# Substitutions in a minibinder against a Rhodobacterales glutathione peroxidase

The surface that this binder covers on its target, a glutathione peroxidase from Rhodobacterales, is made mostly of loops and mixes aromatic, aliphatic, polar and charged side chains. The binder is a helical minibinder of 64 residues. All structures and binding outcomes here are computed predictions, and none comes from an assay.

Target sequence: MTAAAAATGERNGQMPHVTLNSIDGGEIDLGDYAGKPILLVNTASLCAFTPQFAGLQDLWDAYRSDGLMVLAVPSDDFRQELENEEAVRDYCAMHFGIDMPMTAITPVLGEGAHPLYLWLAGEGVVPKWNFHKVLIDRDGRVITDWPSAVQPMSPMITEAVEGALGG

Starting binder sequence: QEERIRVNEKFDAFIKKKFDGSTEKFVAYEEENEDTAMENLWKEFVKESGSEKALEAYKEIFLP

The predicted pose of the binder on its target:
Amino acid sequence: MTAAAAATGERNGQMPHVTLNSIDGGEIDLGDYAGKPILLVNTASLCAFTPQFAGLQDLWDAYRSDGLMVLAVPSDDFRQELENEEAVRDYCAMHFGIDMPMTAITPVLGEGAHPLYLWLAGEGVVPKWNFHKVLIDRDGRVITDWPSAVQPMSPMITEAVEGALGG
Amino acid sequence: QEERIRVNEKFDAFIKKKFDGSTEKFVAYEEENEDTAMENLWKEFVKESGSEKALEAYKEIFLP
């Protein structure tokens, strides 16, 4: 880290272009989203925050044509996920009717975390609970993050998303 | 898996009771307590419920 980067609090690392398994059995290649801001959210089906799936879908519907990627990453690291991808997919479809991109159940904490979350940890961002939100800019740099209780369509998030899109 | 679902439902009810169903109070608590917020809430939930299943969940999440 350069002295200038440390003085501004700027995060110097760019998001690696890694793949994640899709909830549907294929792959999600983050390289396909180069140049797009990403709202990254680790999720869990048994969490009280699951009504936020509706808000995340609203956010994606509102901004996807402007280039926003909304990516949901189910995880059992907080022990609130269902047993397998089929169960998660059925739960989300039944309760929320969402069509945002969603990964397979993925580790997000500790040394066993997926490389995306290992990178985030190196940037000082570790999910604090389910539905932790991370905003990554068009250049793949972390802008900010929010804890679980911040609603997806709150001005706090929508204004940051609009800023990331170019305002 | 039914037991895990039931424990999580009880935890959610505990949260709603503690914060009077107020998202704003919960956000404020989370911001004030940062990294320890959810662990502290689970400790309180375990004590209030007296449930061995809640204690097992707490240990699995926070004391692996």

Each step compares one substitution in the binder with the reference, meaning the best design so far, beginning with the starting sequence.

## Step 1: p.Glu31Tyr

In which direction does p.Glu31Tyr shift affinity for the target?

Upward: predicted affinity rises, and this variant becomes the reference. Glu31, on the binder's second helix, has no lasting contact with the target, whereas tyrosine lies against the target's Pro147, Val150 and Met156. The binder's Glu30 also settles against target Ser148. The ring probably helps by covering a nonpolar patch that glutamate leaves unused.

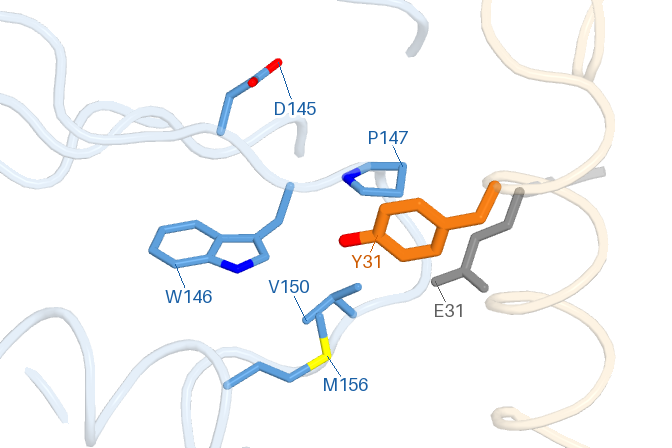
Close-up of p.Glu31Tyr with target Pro147, Val150 and Met156, showing the old side chain in gray, the new one in orange and target residues in blue. Here and below, any dashes link polar atoms that lie close in one sampled model; the text goes by what most predictions agree on, which may be fewer bonds.

## Step 2: p.Glu30Val

Is binding gained or reduced with p.Glu30Val?

Reduced, the prediction says, so the reference stands. Glu30, on the binder's second helix, rests against target Pro147 and Ser148 and hydrogen-bonds to the backbone of Ser148 and Ala149. Valine only touches Ala149, and its side chain cannot form those bonds, which likely explains the loss. The binder's Thr23 and Val27 also lose touch with target Gln151 and Val150, respectively.

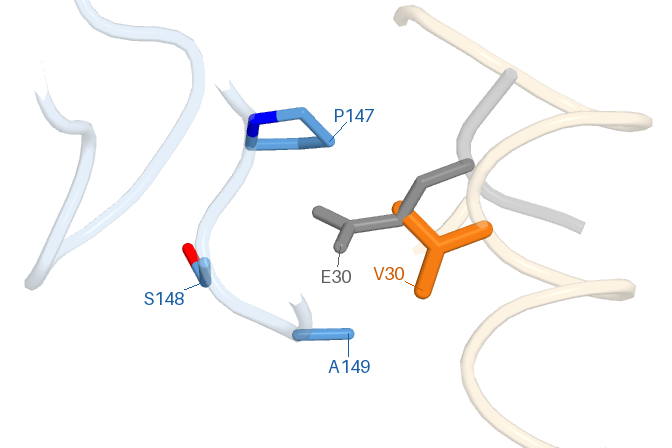
Close-up of p.Glu30Val with target Pro147, Ser148 and Ala149.

## Step 3: p.Val27Lys

Would the p.Val27Lys variant bind more weakly than the reference, or more strongly?

More weakly, as modelled, and valine stays. Both side chains reach from the binder's second helix to target Ala149 and Val150, so the contacts alone do not explain the drop. A charged group may be poorly suited to these nonpolar neighbors.

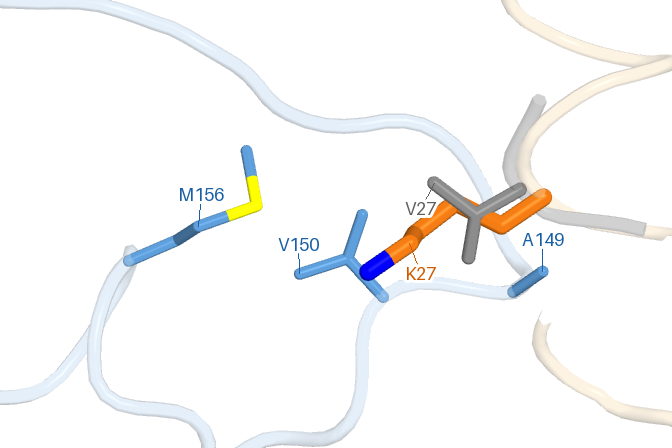
Close-up of p.Val27Lys with target Ala149, Val150 and Met156.

## Step 4: p.Glu60Asp

Does p.Glu60Asp improve complementarity at the interface?

No, predicted binding is about unchanged, and glutamate is kept. In the reference, Glu60 on the binder's fourth helix lies against target Arg79. Aspartate keeps that contact and forms a salt bridge with it. Glutamate makes the same bridge in the starting design, so the two acids may simply be interchangeable here.

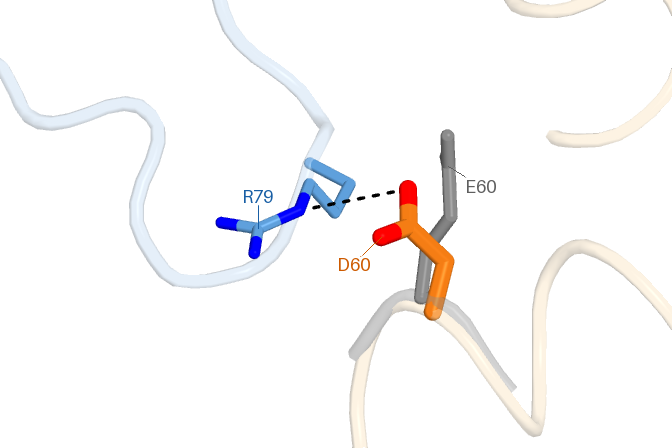
Close-up of p.Glu60Asp with target Arg79.

## Step 5: p.Glu30Ile

Which way does p.Glu30Ile move affinity?

Downward: computed affinity drops sharply, and the reference stands. The variant cannot be placed reliably on the target, so its contacts are unknown. A plausible cause is that isoleucine's hydrocarbon side chain cannot replace the hydrogen bonds between binder Glu30 and the target backbone at Ser148 and Ala149.

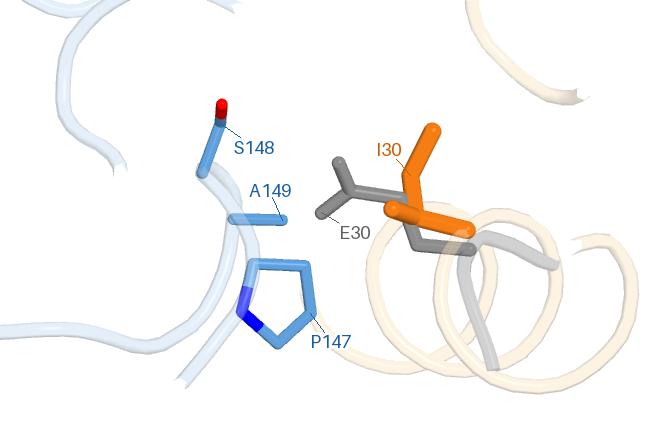
Close-up of p.Glu30Ile, laid onto the earlier design's pose, with target Pro147, Ser148 and Ala149.

## Step 6: p.Glu30Lys

Does p.Glu30Lys bring a gain in binding or a reduction?

A large reduction is predicted, and glutamate stays. No trustworthy arrangement of the complex emerges, leaving only chemistry to reason from. The binder's Glu30 presumably accepts hydrogen bonds from the backbone NH groups of target Ser148 and Ala149, whereas lysine's charged tip can only donate them.

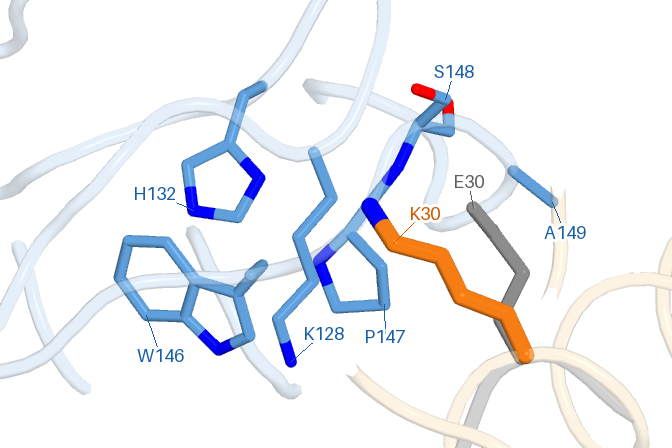
Close-up of p.Glu30Lys, laid onto the earlier design's pose, with target Lys128, Pro147, Ser148 and Ala149.

## Step 7: p.Asp12Asn

Would p.Asp12Asn make binding weaker or stronger than in the reference?

Stronger, by prediction, and the substitution is carried forward. Asp12, on the binder's first helix, simply sits against target Ala48. Asparagine keeps that contact and adds hydrogen bonds to the target backbone at Leu46 and Ala48. Its amide can donate to a backbone carbonyl, as a carboxylate cannot, which probably accounts for the gain.

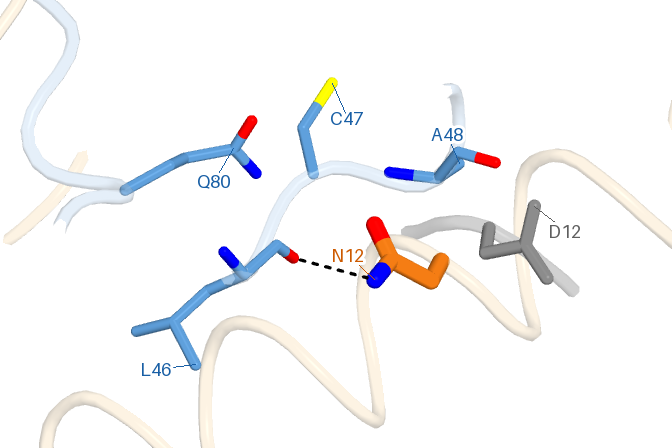
Close-up of p.Asp12Asn with target Leu46, Cys47, Ala48 and Gln80.

## Step 8: p.Glu60Leu

Does p.Glu60Leu give a better fit to the target?

No, modelled binding stays about level, and the reference is retained. The binder's Glu60 rests on target Arg79, while leucine only grazes it. Giving up the charge and most of the contact at so little cost suggests that this position contributes little.

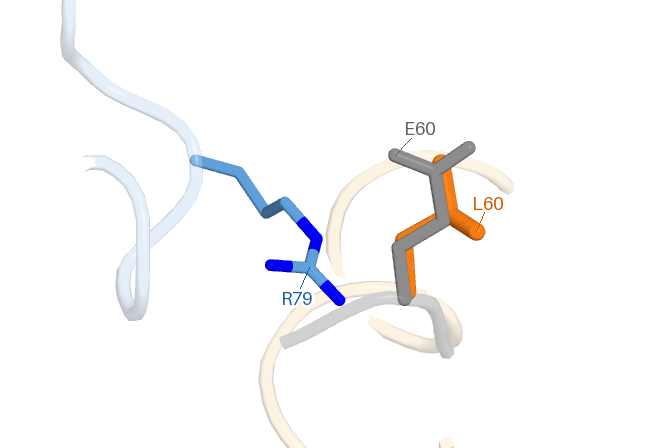
Close-up of p.Glu60Leu with target Arg79.

## Step 9: p.Ile61Trp

In which direction does affinity move with p.Ile61Trp?

Steeply downward in the prediction, so isoleucine stays. Ile61, on the binder's fourth helix, nestles among target Phe78, Arg79 and Trp129. Tryptophan meets the same residues, so no lost partner explains the result. Its large, flat ring system may fit the space poorly.

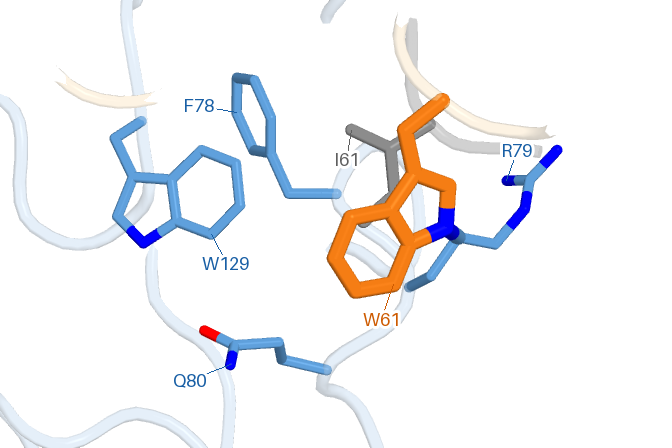
Close-up of p.Ile61Trp with target Phe78, Arg79 and Trp129.

## Step 10: p.Tyr31Arg

Is binding gained or reduced with p.Tyr31Arg?

Greatly reduced, as computed, and tyrosine is kept. The binder's Tyr31 covers target Pro147, Val150 and Met156, but arginine merely brushes Met156. Contacts from binder Phe26 to target Ala149 and from binder Val27 to target Val150 also disappear. This nonpolar patch appears to suit a ring better than either charged residue tried here.

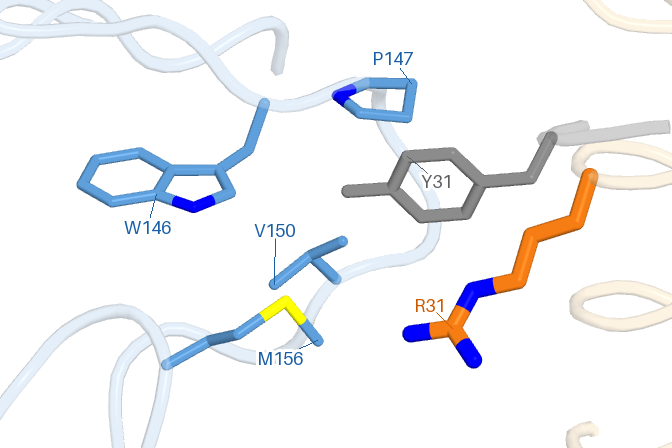
Close-up of p.Tyr31Arg with target Pro147, Val150 and Met156.

## Step 11: p.Ile61Phe

Would the p.Ile61Phe variant hold the target less tightly than the reference, or more?

Far less tightly, the model predicts, and the reference stands. Like isoleucine, phenylalanine touches target Phe78, Arg79 and Trp129, so the contacts again offer no explanation. With both aromatic replacements faring badly, the site seems to prefer a compact aliphatic shape.

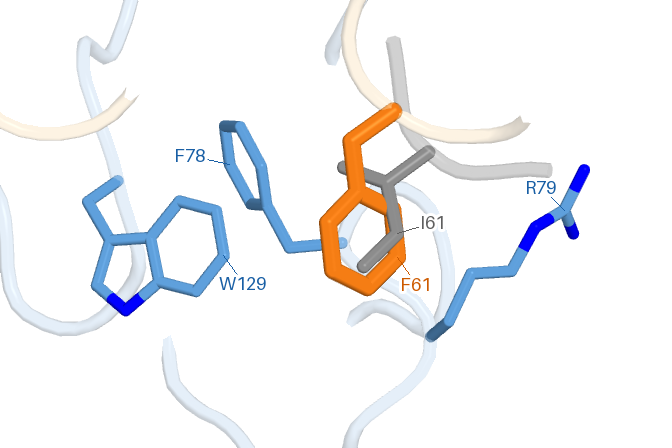
Close-up of p.Ile61Phe with target Phe78, Arg79 and Trp129.

## Step 12: p.Ala57Leu

Does p.Ala57Leu make the two surfaces more complementary?

Yes, predicted binding improves, and this variant becomes the reference. Ala57, on the binder's fourth helix, makes no consistent contact, while the longer leucine reaches target Arg79. Packing against that long side chain probably outweighs the accompanying loss of contact between binder Arg4 and target Leu46.

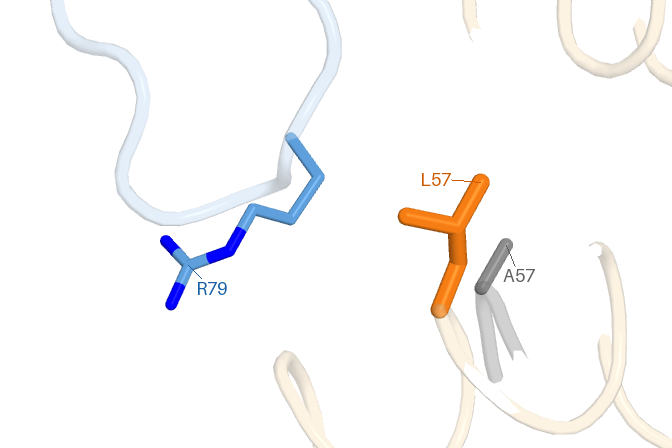
Close-up of p.Ala57Leu with target Arg79.

## Step 13: p.Glu30Arg

Which way does p.Glu30Arg shift affinity?

Downward: expected affinity falls a long way, and glutamate stays. Arginine touches target Ala149 but gives up glutamate's backbone hydrogen bonds and its packing against Pro147 and Ser148. The binder's Thr23, Phe26 and Val27 lose contact with target Gln151, Ala149 and Val150, respectively, suggesting a poorly seated second helix. New contacts from binder Ile5 to target Leu82 and from binder Asn8 to target Leu46 do not appear to compensate.

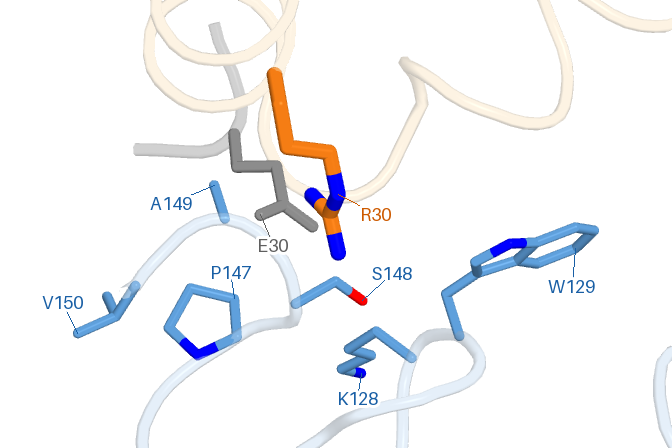
Close-up of p.Glu30Arg with target Pro147, Ser148, Ala149 and Val150.

## Step 14: p.Phe26Ile

Does binding grow or shrink with p.Phe26Ile?

It is predicted to grow, and isoleucine is carried forward. Both side chains extend from the binder's second helix to target Phe49 and Ala149, so the contacts leave the gain unexplained. The smaller isoleucine may sit more comfortably against them than a rigid ring does.

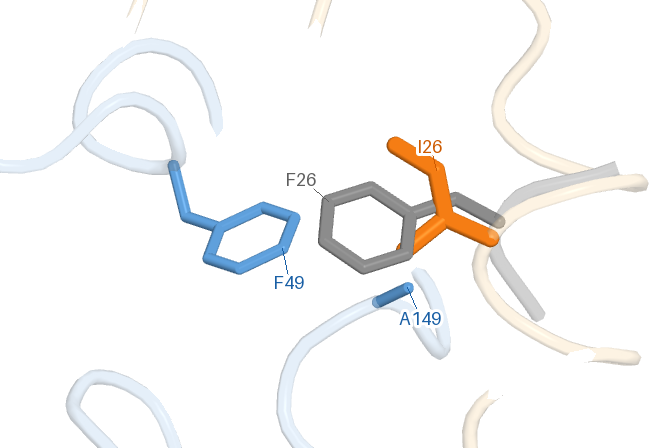
Close-up of p.Phe26Ile with target Phe49 and Ala149.

## Step 15: p.Ile26Met

Would the p.Ile26Met variant bind more weakly or more strongly than the reference?

Probably neither: the two are computed to be roughly equal, and isoleucine remains. Methionine keeps the contact with target Phe49 but loses the one with Ala149. A nonaromatic, hydrophobic side chain against Phe49 may be what matters most here.

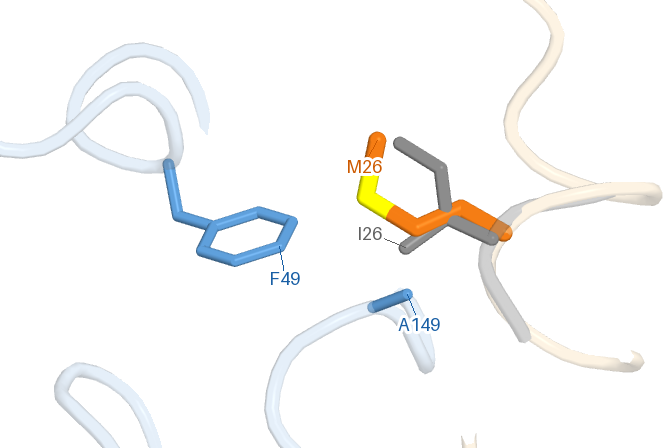
Close-up of p.Ile26Met with target Phe49 and Ala149.

## Step 16: p.Glu30Lys

Does p.Glu30Lys improve complementarity now that the binder carries Asn12, Ile26 and Leu57?

No, predicted binding worsens greatly, and the reference stands. Lysine makes a hydrogen bond to target Ser148, but lacks glutamate's bonds to the backbone of Ser148 and Ala149 and its packing against Pro147 and Ser148. The disturbance seems to spread: binder Asn12 loses its bond to the backbone of target Ala48, while binder Thr23 and Ile26 part from target Gln151 and Ala149, respectively.

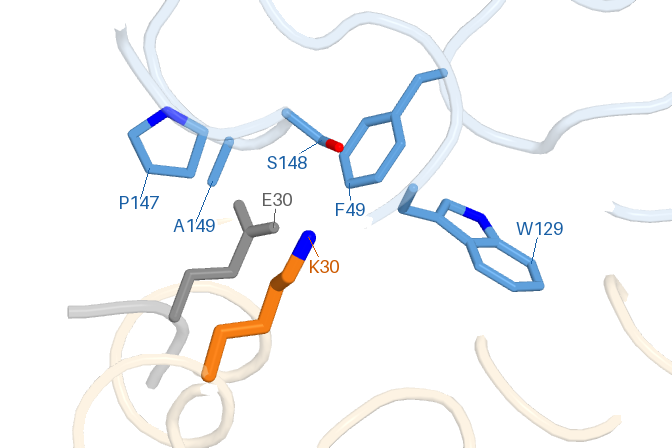
Close-up of p.Glu30Lys with target Trp129, Pro147, Ser148 and Ala149.

## Step 17: p.Glu30Gln

In which direction does p.Glu30Gln take affinity?

Neither direction: predicted affinity is about the same, and glutamate is retained. Glutamine reproduces both the packing against target Pro147 and Ser148 and the hydrogen bonds to the backbone of Ser148 and Ala149. It is neutral but similar in length, which suggests that a well-placed acceptor oxygen matters more here than negative charge.

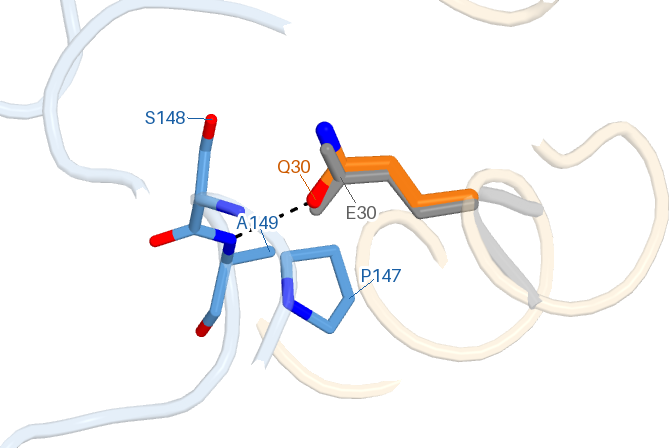
Close-up of p.Glu30Gln with target Pro147, Ser148 and Ala149.

## Step 18: p.Ile5Arg

Is binding gained or reduced with p.Ile5Arg?

Neither, as modelled: it is essentially unchanged, and isoleucine stays. On the binder's first helix, either residue lies against target Leu46, arginine perhaps using its hydrocarbon stem. The binder's Phe11 gains a contact with target Trp129, without evident benefit.

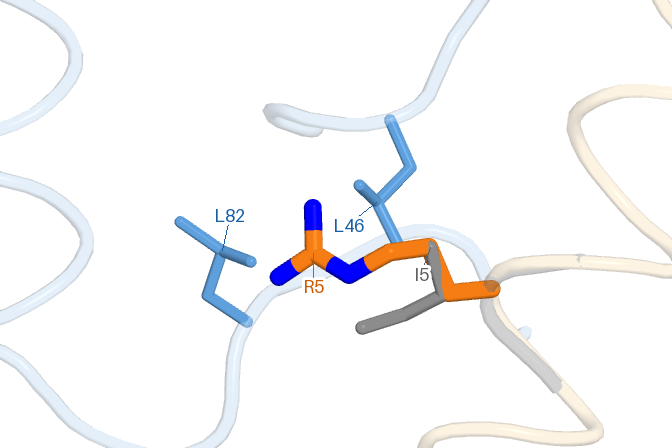
Close-up of p.Ile5Arg with target Leu46 and Leu82.

## The resulting design

The best design of the series combines p.Asp12Asn, p.Phe26Ile, p.Glu31Tyr and p.Ala57Leu. It is predicted to bind far better than the starting design, and its interface is modelled with confidence.

Final binder sequence: QEERIRVNEKFNAFIKKKFDGSTEKIVAYEYENEDTAMENLWKEFVKESGSEKALELYKEIFLP

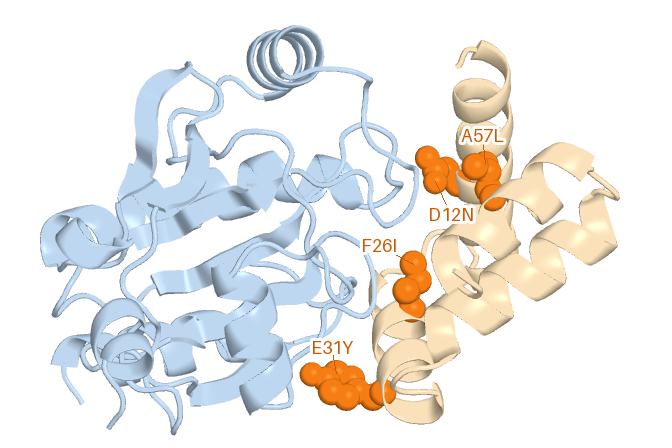
The whole final complex, with the target in pale blue, the binder in pale orange and the side chains that differ from the start as orange spheres.

## What does this target want from a binder?

Along the target loop from Pro147 to Val150, the predictions favor backbone hydrogen bonding flanked by nonpolar packing. Binder position 30 does best with glutamate or glutamine, which reach that backbone. Around it, the preferred residues are tyrosine at 31, valine at 27, and isoleucine or methionine at 26, facing target Phe49.

Elsewhere, the predictions favor asparagine at binder position 12 for the backbone of target Leu46 and Ala48, leucine at 57 against target Arg79, and a compact isoleucine at 61 among target Phe78, Arg79 and Trp129. Binder positions 5 and 60 tolerate the replacements tried. The final model also pairs binder Arg4 and Asp35 with target Asp76 and Lys128 in salt bridges, hydrogen-bonds binder Asn8 to target Arg79 and Gln80, and sets binder Met38, Trp42 and Phe62 against target Trp129, though no step tests their importance.

The predictions argue against branched hydrophobic or positively charged side chains at binder position 30, lysine at 27, charged residues at 31 and aromatic rings at 61.